# Antibody variants against the sulfur carrier protein ThiS

Target, ThiS: MNATAPHALRAKTRYETPTHDIEADGLRIQVNGDPREVYATTVTELVEELALDPRKVAVERNLEIVPRSLHAVTALAEGDRIELVQFVGGG

Starting antibody Fv, with heavy chain (HC) and light chain (LC) each numbered sequentially: VH: QVQLVQSGAEVKKPGASVKVSCKASGYLFIYRKIHWVRQAPGQGLEWMGWIYPLSGRTNYAQKVQGRVTMTADTSTSTAYMDLRSLRSDDTAVYYCAREGRRGPLGVWGQGTTVTVSS VL: DIVMTQTPLSLSVTPGQPASISCKSSQSLVPPGEPGYLYWYLQKPGQPPQLLIYEISNRASGVPDRFSGSGSGTDFTLKISRVEAEDVGIYYCMQALELPLTFGQGTKVEIK

All structures and outcomes below are computed predictions, and none has been tested by experiment.

## Heavy-chain loops H1 and H2

Step 1 makes the mutation HC L28T in CDR-H1, and predicted affinity is essentially unchanged. Leucine rests against target Y39, whereas the shorter threonine finds no lasting partner. Elsewhere, the LC framework gains contacts with target K12 and T13, which may offset the loss. The starting design remains the baseline.

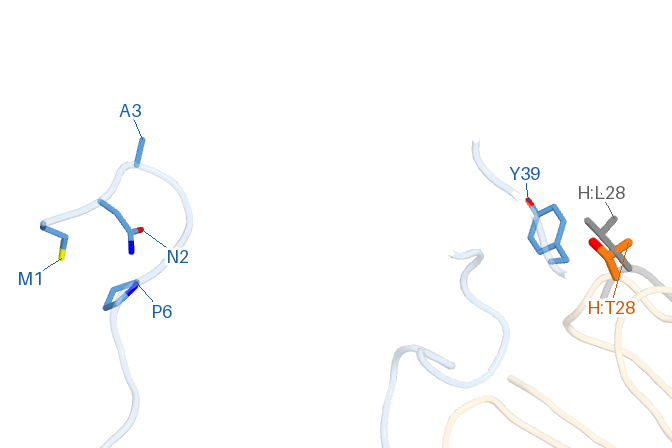
HC L28T near target Y39, M1, N2 and A3, with the old side chain in gray, the new one in orange and target residues in blue. These views use one predicted model apiece and draw its polar contacts as dashes; the text counts only contacts that most of the models share.

In step 2, HC Y52R in CDR-H2 is strongly disfavored by the calculation. The tyrosine lies against target E45 and E48, and with arginine in its place the antibody cannot be placed reliably. A positive charge might seem suited to two glutamates, so the result suggests that the ring's shape matters more here.

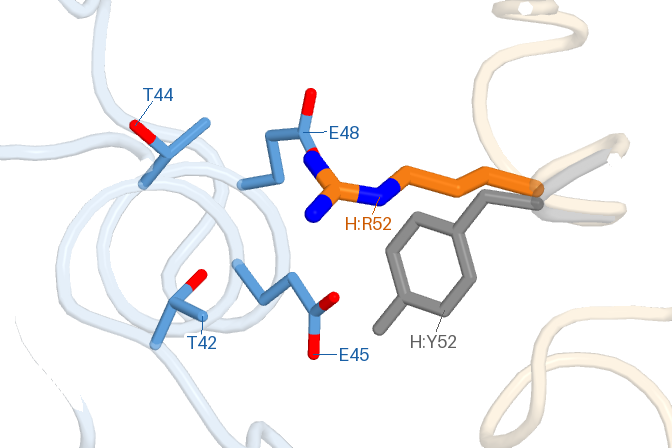
HC Y52R, overlaid on the baseline pose, with target T42, T44, E45 and E48.

## Light-chain loop L1

Step 3 introduces LC Y37F in CDR-L1, and the variant is predicted to bind better. Neither ring touches the target consistently at this stage. Farther away, LC P64 meets target T13 and LC D65 forms a backbone hydrogen bond with target K12, while HC R101 loses its salt bridge to target E78. These contacts do not directly explain why removing a hydroxyl helps. The variant becomes the baseline.

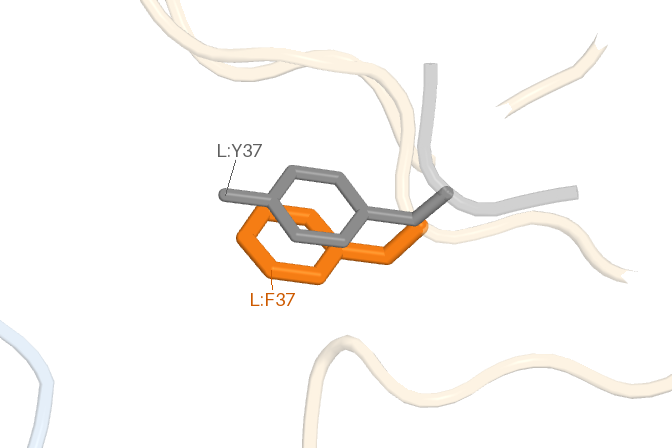
LC Y37F, with no target residue near enough to be drawn.

## The heavy chain and the acidic surface

With HC L54E in CDR-H2, step 4 gives a design expected to be a much weaker binder. Leucine sits against target E48 and E49, and the variant has no dependable binding orientation. Repulsion is the likely cause, since the mutation puts a negative charge beside two others.

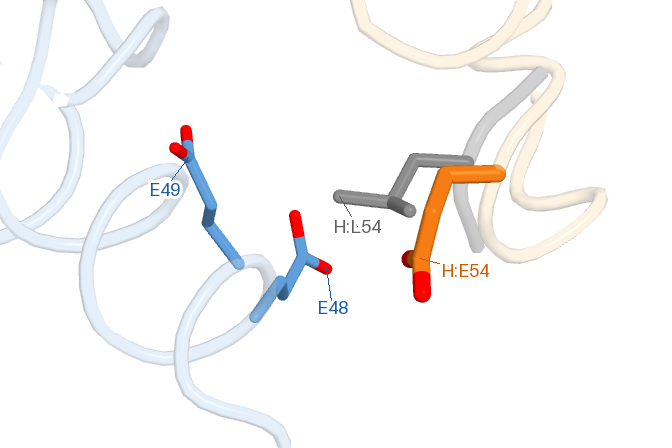
HC L54E, overlaid on the baseline pose, beside target E48 and E49.

Step 5 tests HC R101N in CDR-H3, and predicted affinity decreases sharply. The arginine contacts target E23 and L27, hydrogen bonds to E23 through its own backbone, and bonds to the target backbone at D25, V38, Y39 and A40. Asparagine is probably too short to span this network, and the modelled complex becomes uncertain.

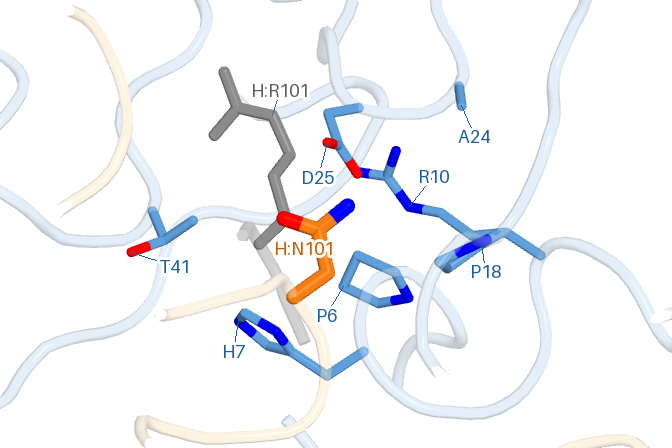
HC R101N with target residues including P18, A24, D25 and T41.

Step 6, HC R57K in CDR-H2, is favored by the calculation. Lysine preserves the salt bridge to target E48 and also lies against that residue, perhaps because its slimmer tip fits more closely. LC P31 and E34 now reach target L70, and HC R32 trades contacts with target A24 and D25 for one with T41. HC R57K joins LC Y37F in the baseline.

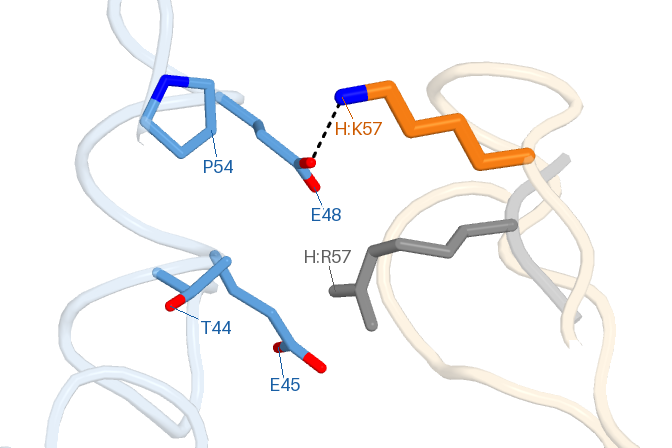
HC R57K with target T44, E45, E48 and P54.

In step 7, the CDR-H1 variant HC R32Y is predicted to bind far worse. Arginine hydrogen bonds to the target backbone at E23 and Y39 and touches T41. Tyrosine yields no convincing arrangement, plausibly because a rigid ring with one hydroxyl cannot replace a flexible side chain with several hydrogen-bond donors.

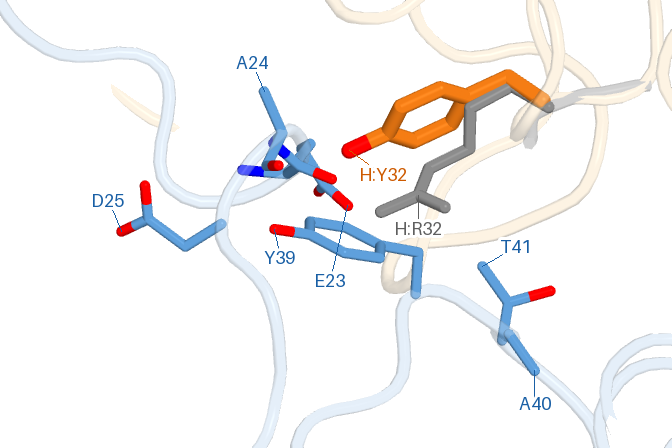
HC R32Y, overlaid on the baseline pose, with target E23 to D25 and Y39 to T41.

Step 8 changes the next residue with HC K33Y, and predicted affinity decreases steeply. Lysine forms a salt bridge with target E45, which neutral tyrosine cannot do. Lost charge pairing, added bulk or both may explain why the variant has no well-defined position on the target.

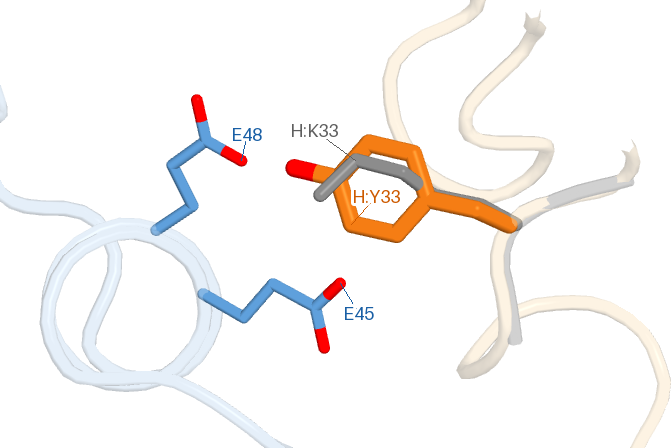
HC K33Y, overlaid on the baseline pose, near target E45 and E48.

The calculation also heavily disfavors step 9, HC Y31L in the same loop. Tyrosine contacts both Y39 and E49 of the target, while the leucine variant cannot be positioned with confidence. Hydrophobic character alone seems insufficient, and the site may need a broad ring or its hydroxyl. The baseline stays that of step 6.

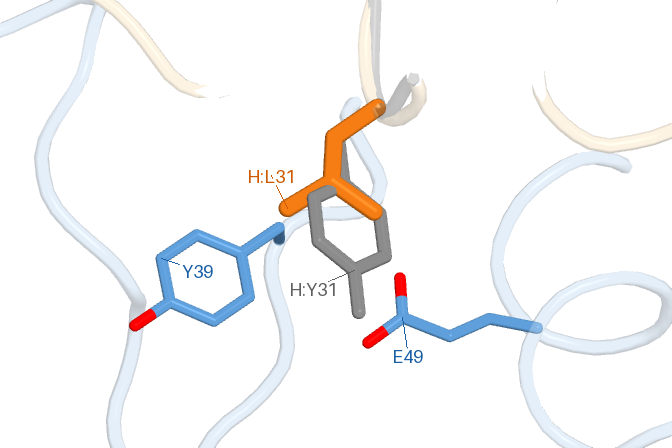
HC Y31L, overlaid on the baseline pose, with target Y39 and E49.

## Packing positions in both chains

Step 10 makes LC F37N in CDR-L1, and the result is expected to be a far weaker binder. In the current baseline, phenylalanine leans on target V73. Asparagine loses this contact and the antibody shifts: HC R32 leaves target T41, and HC R101 loses hydrogen bonds to the target backbone at D25 and Y39. A small polar amide appears to be a poor partner for valine.

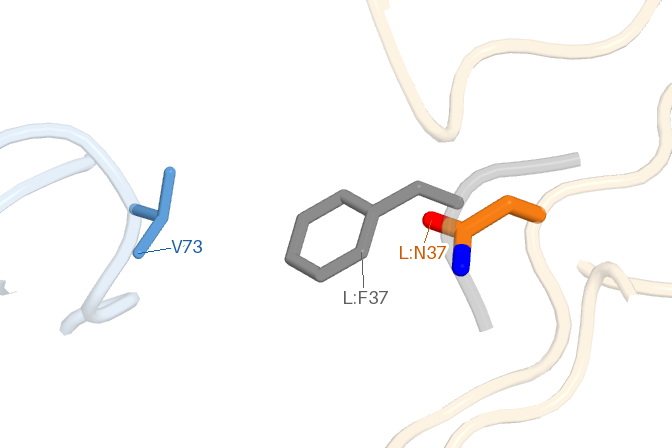
LC F37N beside target V73.

Step 11 applies HC L28T to the current baseline, and predicted affinity decreases. As in step 1, the contact with target Y39 disappears. This time LC P31 and E34 also leave target L70, while HC R32 and R101 rearrange their contacts. The cost of threonine therefore seems to depend on the rest of the interface, and leucine stays.

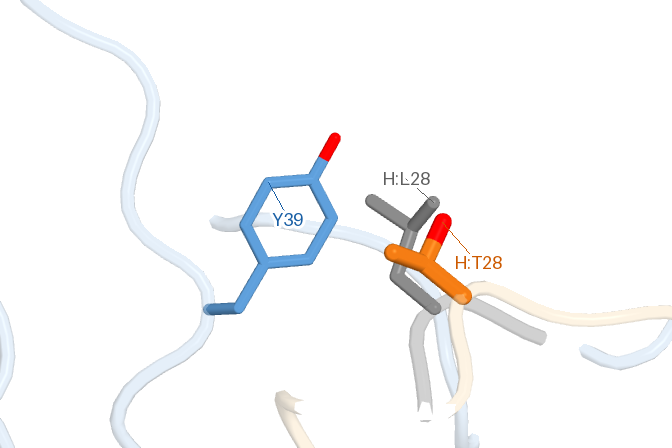
HC L28T beside target Y39.

In step 12, the LC F37Q variant is predicted to bind worse. Glutamine only grazes target V73, the LC contacts with target L70 are lost, and LC E34 no longer hydrogen bonds to target T74. The penalty is smaller than for asparagine, possibly because glutamine reaches farther. Phenylalanine, the least polar residue tried here, is retained.

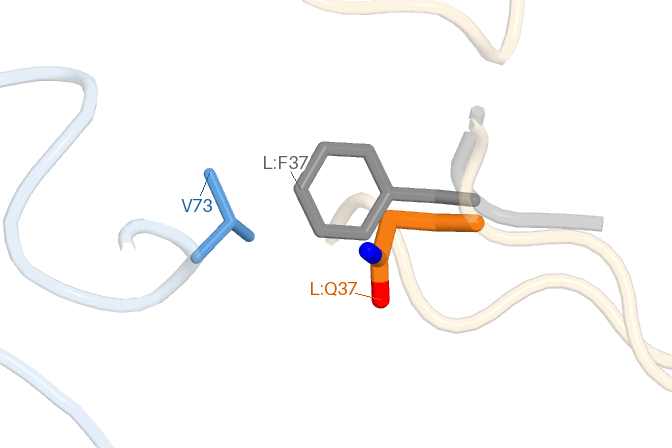
LC F37Q beside target V73.

Step 13 repeats HC Y52R on the current baseline, and the calculation again disfavors it by a wide margin. The ring that lay against target E45 and E48 is gone, and no reliable complex emerges. The same result in two backgrounds supports the inference that positive charge cannot replace this packing.

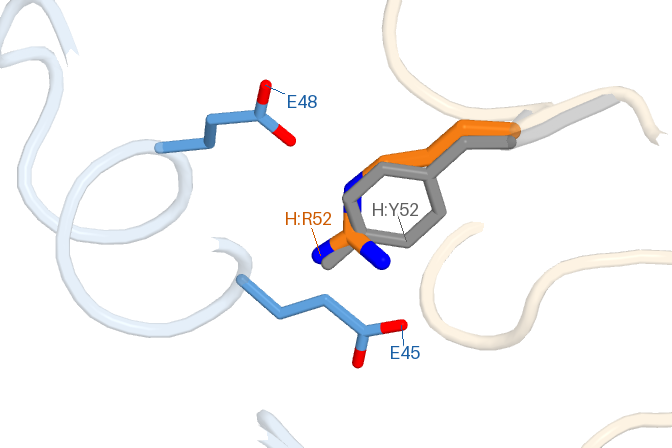
HC Y52R, overlaid on the baseline pose, with target E45 and E48.

## Light-chain loops L2 and L1

Step 14, LC S61P in CDR-L2, leaves predicted affinity about where it was. Serine and proline both touch target P18, which suggests that the contact does not depend on the serine hydroxyl. The mutation is not carried forward.

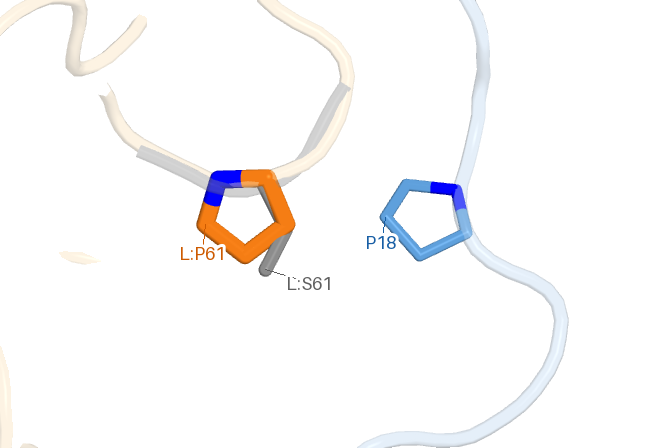
LC S61P beside target P18.

Step 15 places LC G33N in CDR-L1, and predicted affinity increases. Glycine makes no persistent contact with the target, whereas asparagine hydrogen bonds to target E64. An amide is a good donor to a carboxylate, so this bond probably accounts for the gain. The mutation enters the baseline.

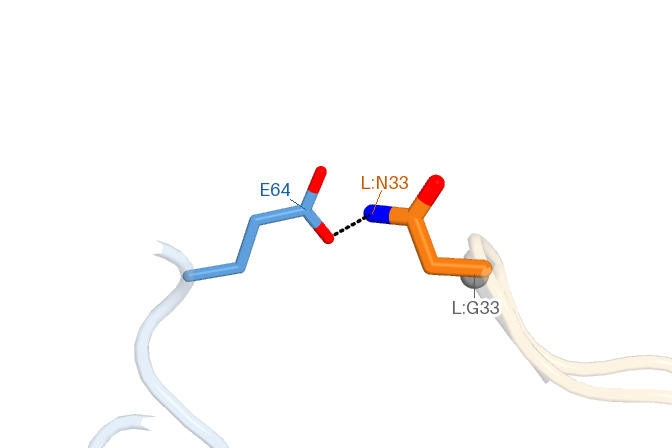
LC G33N beside target E64.

## The whole interface

The best design of the series combines LC Y37F, HC R57K and LC G33N. It is predicted to bind far better than the start, with moderate confidence in the modelled interface.

Final sequence: VH: QVQLVQSGAEVKKPGASVKVSCKASGYLFIYRKIHWVRQAPGQGLEWMGWIYPLSGKTNYAQKVQGRVTMTADTSTSTAYMDLRSLRSDDTAVYYCAREGRRGPLGVWGQGTTVTVSS VL: DIVMTQTPLSLSVTPGQPASISCKSSQSLVPPNEPGFLYWYLQKPGQPPQLLIYEISNRASGVPDRFSGSGSGTDFTLKISRVEAEDVGIYYCMQALELPLTFGQGTKVEIK

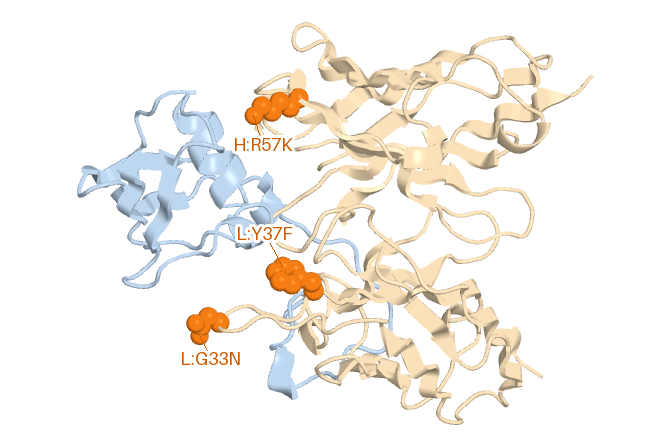
The final complex, with ThiS in pale blue, the antibody in pale orange and side chains that differ from the start as orange spheres.

Against ThiS, the predictions favor a heavy chain that meets the acidic surface with both positive charges and rings, each in a particular place. Lysines at HC 33 and 57 pair with target E45 and E48, and arginines at HC 32 and 101 hold the target backbone around E23 to D25 and Y39. Tyrosine is preferred over leucine at HC 31 and over arginine at HC 52. Leucine suits HC 54 and, depending on the background, HC 28.

On the light chain, the predictions favor a nonpolar ring at LC 37 against target V73 and a hydrogen-bond donor at LC 33 facing target E64. LC 61 accepts serine or proline. The LC framework also contacts target K12 to E16, although no step tests those contacts directly.

The changes to avoid, by these calculations, are a negative charge at HC 54, a polar amide at LC 37, and loss of the long basic side chains at HC 32, 33 and 101 or the rings at HC 31 and 52.